Q: The target is a DUF6948 domain-containing protein from Pseudomonadota, possibly just one domain of it.

Target sequence: MDANQLAQVIVALTGAQNAQPGVAGSMIGKYAIIRSRNEGINAGEIAAADETGVVLKNARRIWYHRPADKSESWYEGVANHGLSDDSKVSGAVSQKAIIEGYSVTICTDVARQSIEAAVAHAQS

Starting minibinder: QTQEERDEAYLEEYAAENRALIAKGLVAPSIQVGLPPLSPEEWLEIDLRNLRRDFERYRRNGY

The two are predicted to dock like this:
Amino acid sequence: MDANQLAQVIVALTGAQNAQPGVAGSMIGKYAIIRSRNEGINAGEIAAADETGVVLKNARRIWYHRPADKSESWYEGVANHGLSDDSKVSGAVSQKAIIEGYSVTICTDVARQSIEAAVAHAQS
Amino acid sequence: QTQEERDEAYLEEYAAENRALIAKGLVAPSIQVGLPPLSPEEWLEIDLRNLRRDFERYRRNGY
Repeated sequence: MDANQLAQVIVALTGAQNAQPGVAGSMIGKYAIIRSRNEGINAGEIAAADETGVVLKNARRIWYHRPADKSESWYEGVANHGLSDDSKVSGAVSQKAIIEGYSVTICTDVARQSIEAAVAHAQS
Repeated sequence: QTQEERDEAYLEEYAAENRALIAKGLVAPSIQVGLPPLSPEEWLEIDLRNLRRDFERYRRNGY
């Protein structure tokens, strides 16, 4: 095996072991709103992300949010400012994997605190 | 008013407000991964479908 062949094998092995998702990988550790075709609207800390999917820590589903600023979309309002008074959230799931395409909206620290502090909705 | 009627009213309000924002160009691009880019209108229909399914599950099962 000559040096070029060895170098190519090393690159392939290193590349396979270090295959990092591009933009998705840069978002690991951030708190985000994740929307997908089949898993709804979830908020959580991104634990893993690549072109095949995303894993959220402490994921919560959100519904009944009504933005106070009507110039913002629903998910932008949540991500920037947190939950409105009427919002409902699910109980947190320690890890949730979404194995499909997804959309990411990064949350502010204020939004994260609002979402994490919310009491899980229970129907009366 | 039943919970089903409240849920449907919410979905109608959600749809109307978001369609108005889309028409005004006020919906910011999101970061999309692992699928062809979808328009804001396509995402709205996905969100509405998912919310309706969640409401139906919640009414039936309570969680």

A: All structures and binding effects here are computed predictions, not measurements.

Q: What do the binder substitutions p.Pro37Gln and p.Phe55Ala do in the first round?

A: The predicted effect is neutral, so the starting design remains the parent sequence. Loop position 37 has no lasting target contact either way. In helix 2, Phe55 lies against target Trp63 and Tyr64, whereas alanine only grazes Trp63. Binder Leu51 gains contact with target Ile41, which may offset that loss.

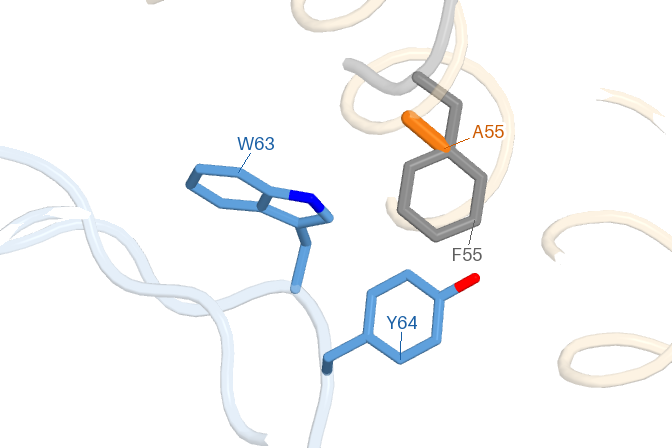
p.Phe55Ala beside target Trp63 and Tyr64, with the old side chain gray, the new one orange and target residues blue. These views use one predicted model apiece and draw its polar contacts as dashes; the discussion ignores those that don't recur across predictions.

Q: What about p.Gly34Ser, in the loop after the binder's strand?

A: It scores below the parent sequence and is dropped. Glycine only brushes target Glu51 and Gly101. Serine presses against Gly101, but neighboring binder Leu35 loses target Gly101 and Tyr102. Even a small side chain seems to disturb this loop.

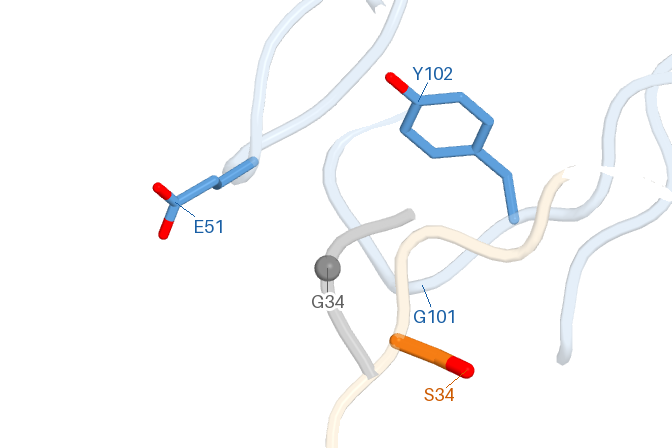
p.Gly34Ser with target Glu51, Gly101 and Tyr102.

Q: And p.Arg6Trp in helix 1, with p.Arg49Glu in helix 2?

A: The pair scores level with the parent sequence and is not kept. Arg6 hardly reaches target Tyr64, and tryptophan finds no stable partner. Glu49 gives up a hydrogen bond to the backbone of target Arg37, but also removes a nearby like charge. Binder Arg53 shifts its hydrogen bond from target Asn38 to that backbone, perhaps compensating.

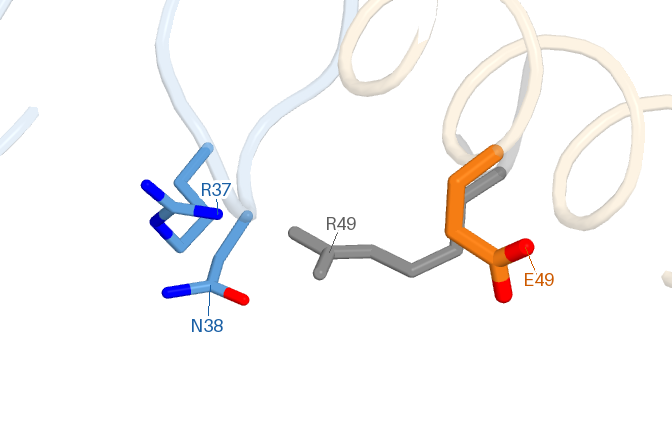
p.Arg49Glu with target Arg37 and Asn38.

Q: How does a round of p.Leu21Asn, p.Val33Asn and p.Trp43Gln fare?

A: The predicted effect is strongly negative, with no reliable bound arrangement, and the parent sequence stays. Leu21 in helix 1 normally covers target Ser71 to Ser73, Val33 in the strand meets target Ala24 and Tyr102, and Trp43 in helix 2 spans target Arg35, Ser36, Tyr102 and Ser103. Making all three polar probably removes too much hydrophobic packing.

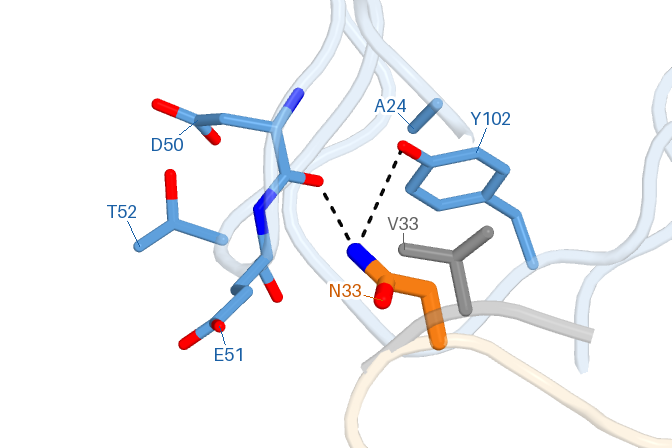
p.Val33Asn with target Ala24, Asp50, Glu51 and Tyr102.

Q: What follows from p.Ser30Pro and p.Val33Ile?

A: Together they are expected to help, and both enter the parent sequence. Just before the strand, proline replaces serine's hydrogen bond to target Ser103 with packing, and may stiffen the loop. Isoleucine keeps valine's contacts and its backbone pairing with target Tyr102, while also reaching target Glu51. Elsewhere, binder Tyr14 gains target Tyr75, and binder Leu51 gains target Ile41. Neither substitution can take sole credit.

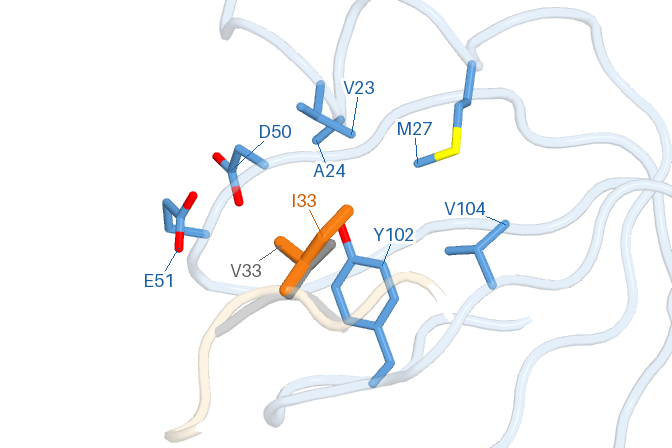
p.Val33Ile with target Ala24, Met27, Glu51, Tyr102 and Val104.

Q: What does p.Asp47Ile do in helix 2?

A: It is expected to hurt badly and is discarded. Aspartate forms a salt bridge with target Arg35. Isoleucine touches Arg35 and target Ile41 but cannot balance the charge, a likely reason for the decline. The backbone hydrogen bond from binder Gly34 to target Glu51 also disappears.

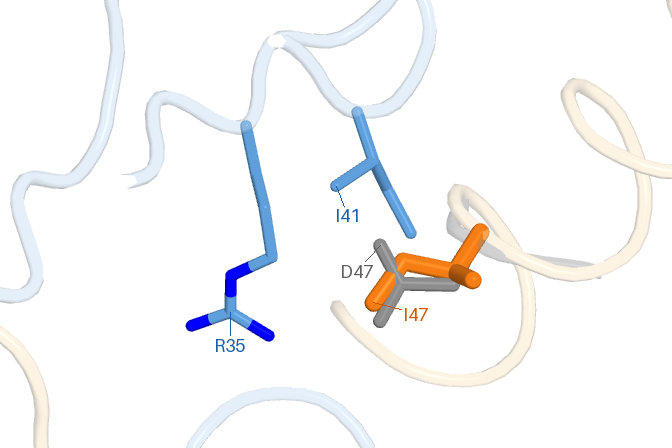
p.Asp47Ile with target Arg35 and Ile41.

Q: Next come p.Glu17Asn, p.Gly34Arg and p.Asn50Phe. What happens?

A: They score far below the parent sequence, yield no trustworthy complex and are dropped. In helix 1, asparagine cannot reproduce Glu17's salt bridge to target Lys70. Arginine may crowd the loop at 34, and phenylalanine cannot make Asn50's side-chain hydrogen bonds from helix 2 to the backbone of target Ser36 and Arg37. Their separate shares are unknown.

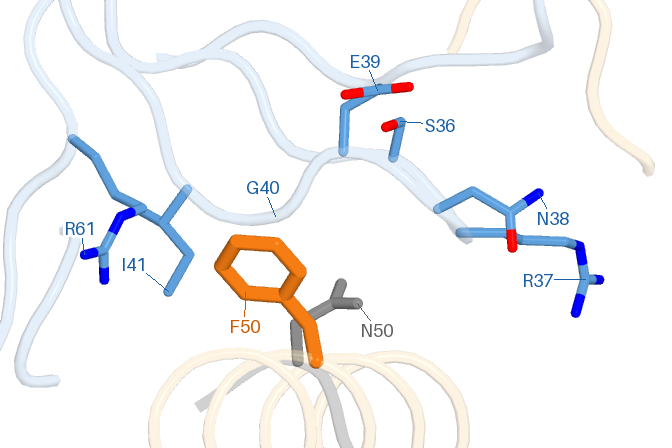
p.Asn50Phe with target Ser36 to Ile41 and Arg61.

Q: How about p.Asn18Ile, p.Leu21Ile and p.Leu38Glu?

A: The predicted effect is sharply negative, so none is kept. Two weak contacts grow: Ile18 in helix 1 rests on target Trp74, and Glu38 in the loop forms a salt bridge with target Arg37. However, Ile21 loses leucine's hold on target Ser71, and binder Glu13 and Glu17 lose contacts with target Lys70. Helix 1 may sit less well with two new beta-branched residues.

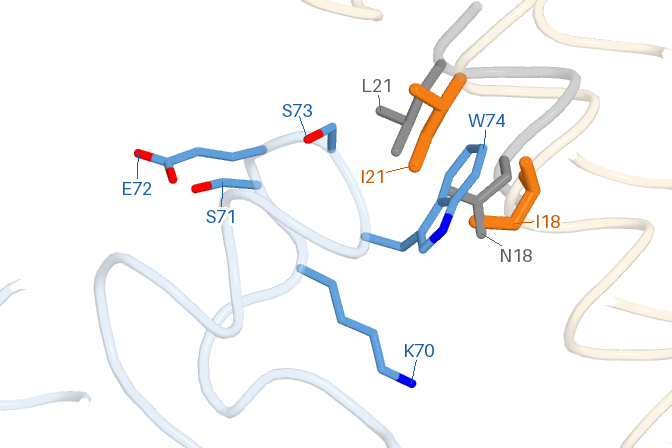
p.Leu21Ile and p.Asn18Ile with target Lys70 to Trp74.

Q: What is the effect of p.Tyr14Phe with p.Ile33Leu?

A: This round scores below the parent sequence, which stands. In helix 1, phenylalanine preserves tyrosine's contacts with target Trp74 and Tyr75. Leucine retains the strand pairing but no longer reaches target Glu51. Isoleucine's shape may suit the strand better, though the lost hydroxyl at 14 could also matter.

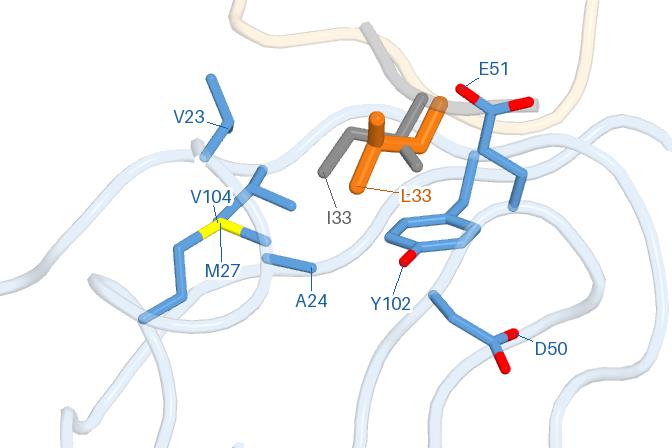
p.Ile33Leu with target Ala24, Met27, Glu51, Tyr102 and Val104.

Q: And p.Leu21Arg, p.Gln32Met and p.Leu51Phe together?

A: They are expected to hurt considerably and are set aside. Arg21 adds a salt bridge to target Glu76, Met32 in the strand lies closer than glutamine to target Tyr102 and Ser103, and Phe51 in helix 2 adds target Trp74 to leucine's contacts. Yet binder Tyr14, Glu17 and Ile31 lose packing on target Tyr75, Lys70 and Met27, respectively. The larger side chains may displace their neighbors.

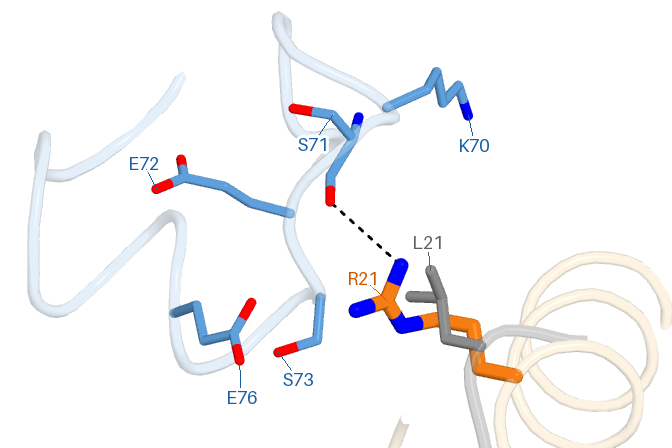
p.Leu21Arg with target Lys70 to Ser73 and Glu76.

Q: What does p.Ile33His do alone?

A: Its predicted effect is large and negative, so isoleucine stays. Histidine still touches target Tyr102 but loses the backbone pairing with it, along with target Ala24 and Glu51. Binder Gly34 loses its hydrogen bond too. A polar ring apparently fits poorly where the two strands join.

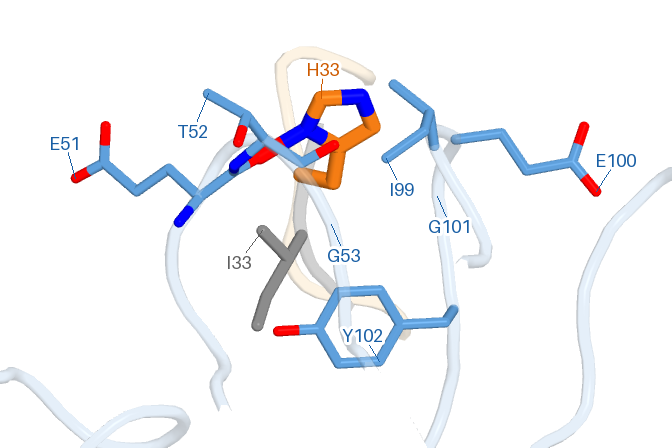
p.Ile33His with target Glu51 to Gly53 and Ile99 to Tyr102, the old binder laid onto the new pose.

Q: How do the loop substitutions p.Pro30Asp and p.Leu35Trp compare?

A: They score below the parent sequence and are not adopted. Asp30 keeps proline's contact with target Ser103, adding a hydrogen bond there and a salt bridge to target Arg35. Trp35 keeps target Gly101 but trades target Tyr102 for Arg37 and Glu100. These contacts do not clearly explain the decline.

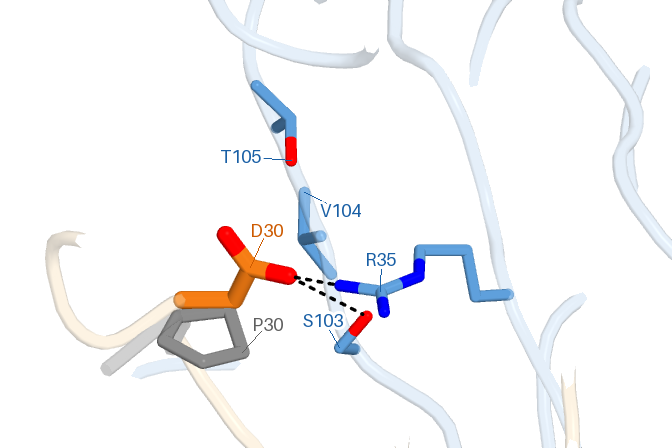
p.Pro30Asp with target Arg35 and Ser103 to Thr105.

Q: What about p.Tyr14Met, p.Asp47Met and p.Phe55Trp?

A: The combination is expected to hurt greatly and is dropped. Met14 keeps target Trp74 but loses Tyr75. Trp55 hydrogen-bonds to the backbone of target Trp63 but leaves Tyr64. Met47 meets target Trp74 and Tyr75 instead of bridging to Arg35. That lost charge pair is a plausible contributor, as with isoleucine at 47.

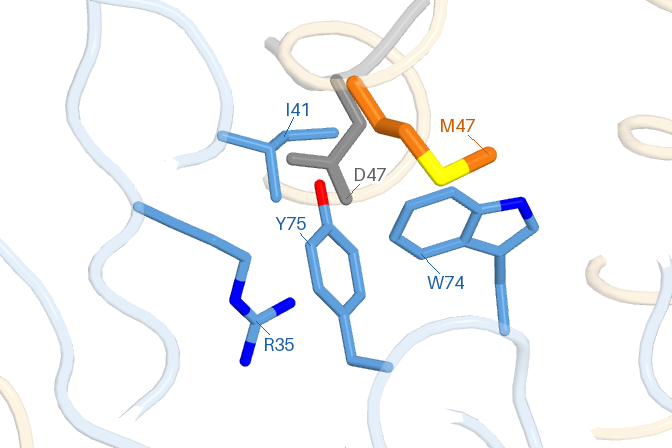
p.Asp47Met with target Arg35, Ile41, Trp74 and Tyr75.

Q: And a round of p.Tyr10Trp, p.Gln32Asp and p.Asp47Phe?

A: It scores far below the parent sequence, with no dependable binding geometry, and is discarded. Tyr10 in helix 1 normally nestles against target Tyr64, Arg66 and Trp74 and hydrogen-bonds to the backbone of His65, a fit tryptophan may not match. Gln32 has little contact to lose, while Phe47 again removes the partner of target Arg35. No single cause is isolated.

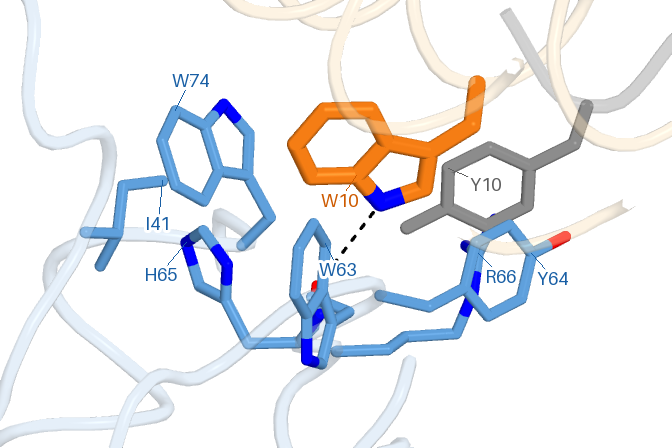
p.Tyr10Trp with target Ile41, Trp63 to Arg66 and Trp74.

Q: What does p.Asn18Asp do?

A: The predicted effect is positive, and it joins the parent sequence. Asparagine only skims target Ser73 and Trp74, whereas aspartate settles against Ser73 and hydrogen-bonds to the Trp74 backbone. A carboxylate is a good acceptor for a backbone NH, which probably outweighs binder Tyr14 losing target Tyr75.

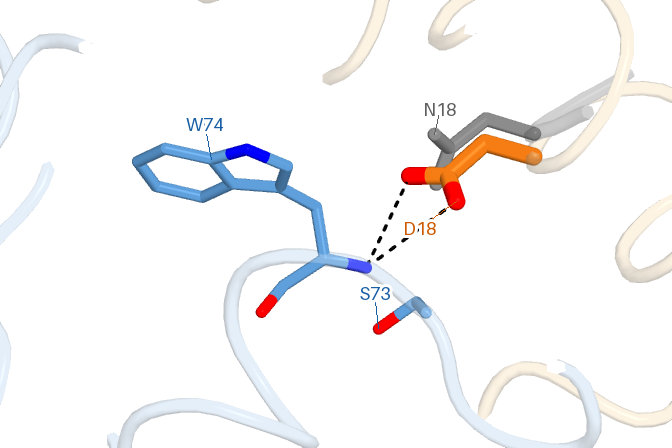
p.Asn18Asp with target Ser73 and Trp74.

Q: What comes of p.Glu17His, p.Asp54Trp and p.Tyr58Asn?

A: The trio scores above the parent sequence, and all are carried forward. His17 gives up the salt bridge to target Lys70 but still lies against it, adding target Trp74 and a hydrogen bond to the Glu72 backbone. In helix 2, Trp54 exchanges a salt bridge with target Arg61 for packing against Arg61 and Trp63, surfaces that suit an aromatic ring. Asn58 abandons tyrosine's contacts with target His121 to Gln123. The new rings may outweigh these losses, but their individual effects are unresolved.

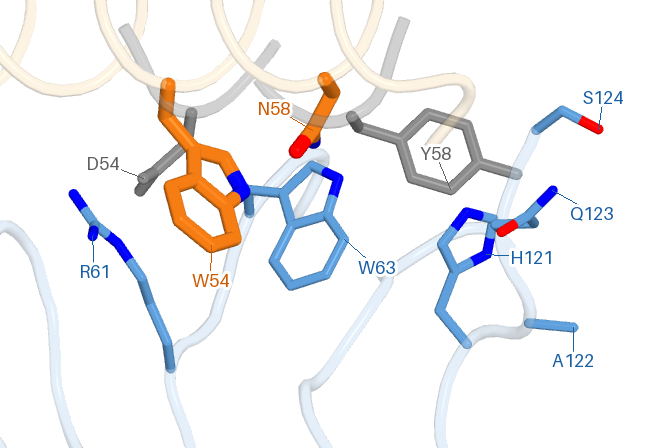
p.Tyr58Asn and p.Asp54Trp with target Arg61, Trp63 and His121 to Ser124.

Q: How do p.Leu21Phe and p.Ile33Val fare?

A: They are expected to hurt substantially, leaving the parent sequence unchanged. Phe21 keeps target Ser71 and Glu72 but loses Ser73, while Val33 retains isoleucine's partners. Binder Asp7 and Asn50 lose hydrogen bonds to target Tyr64 and Ser36. The bulkier ring may shift the binder, though valine's smaller size could contribute.

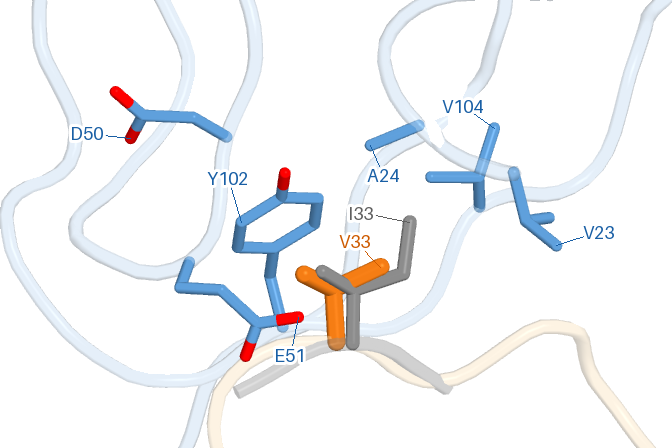
p.Ile33Val with target Val23, Ala24, Asp50, Glu51, Tyr102 and Val104.

Q: Which design is best overall?

A: The one carrying p.Glu17His, p.Asn18Asp, p.Ser30Pro, p.Val33Ile, p.Asp54Trp and p.Tyr58Asn. It scores far above the start, with a confidently predicted interface.

Final sequence: QTQEERDEAYLEEYAAHDRALIAKGLVAPPIQIGLPPLSPEEWLEIDLRNLRRWFERNRRNGY

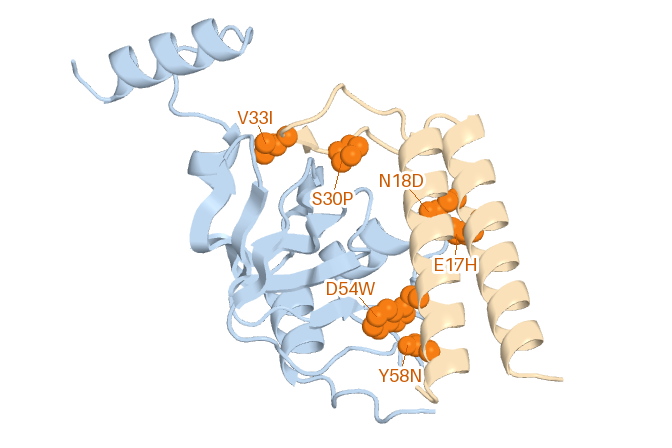
The final complex, with the target pale blue, the binder pale orange and side chains that differ from the start as orange spheres.

Q: What does this target want from a binder?

A: The predictions favor three contact regions. On binder helix 1, aromatic Tyr10, Tyr14 and His17 gather around target Trp74, Asp18 accepts a backbone hydrogen bond, and Leu21 covers target Ser71 to Ser73. On the strand, hydrophobic Ile31 and Ile33 pair with the backbone of target Val104 and Tyr102, flanked by Pro30 and a glycine at 34. On helix 2, Trp43 supplies broad packing, acidic Asp47 balances target Arg35, polar Asn50 bonds to the neighboring target backbone, and Leu51 and Trp54 cover target Trp63.

The clearest things to avoid, each tested alone, are histidine at binder position 33, serine at 34 and a hydrophobic replacement for Asp47. Every replacement of Leu21 also scores far lower, though always alongside other substitutions. Added bulk or a new salt bridge is not enough in itself: the predictions favor additions that preserve the strand pairing and the Asp47 charge pair.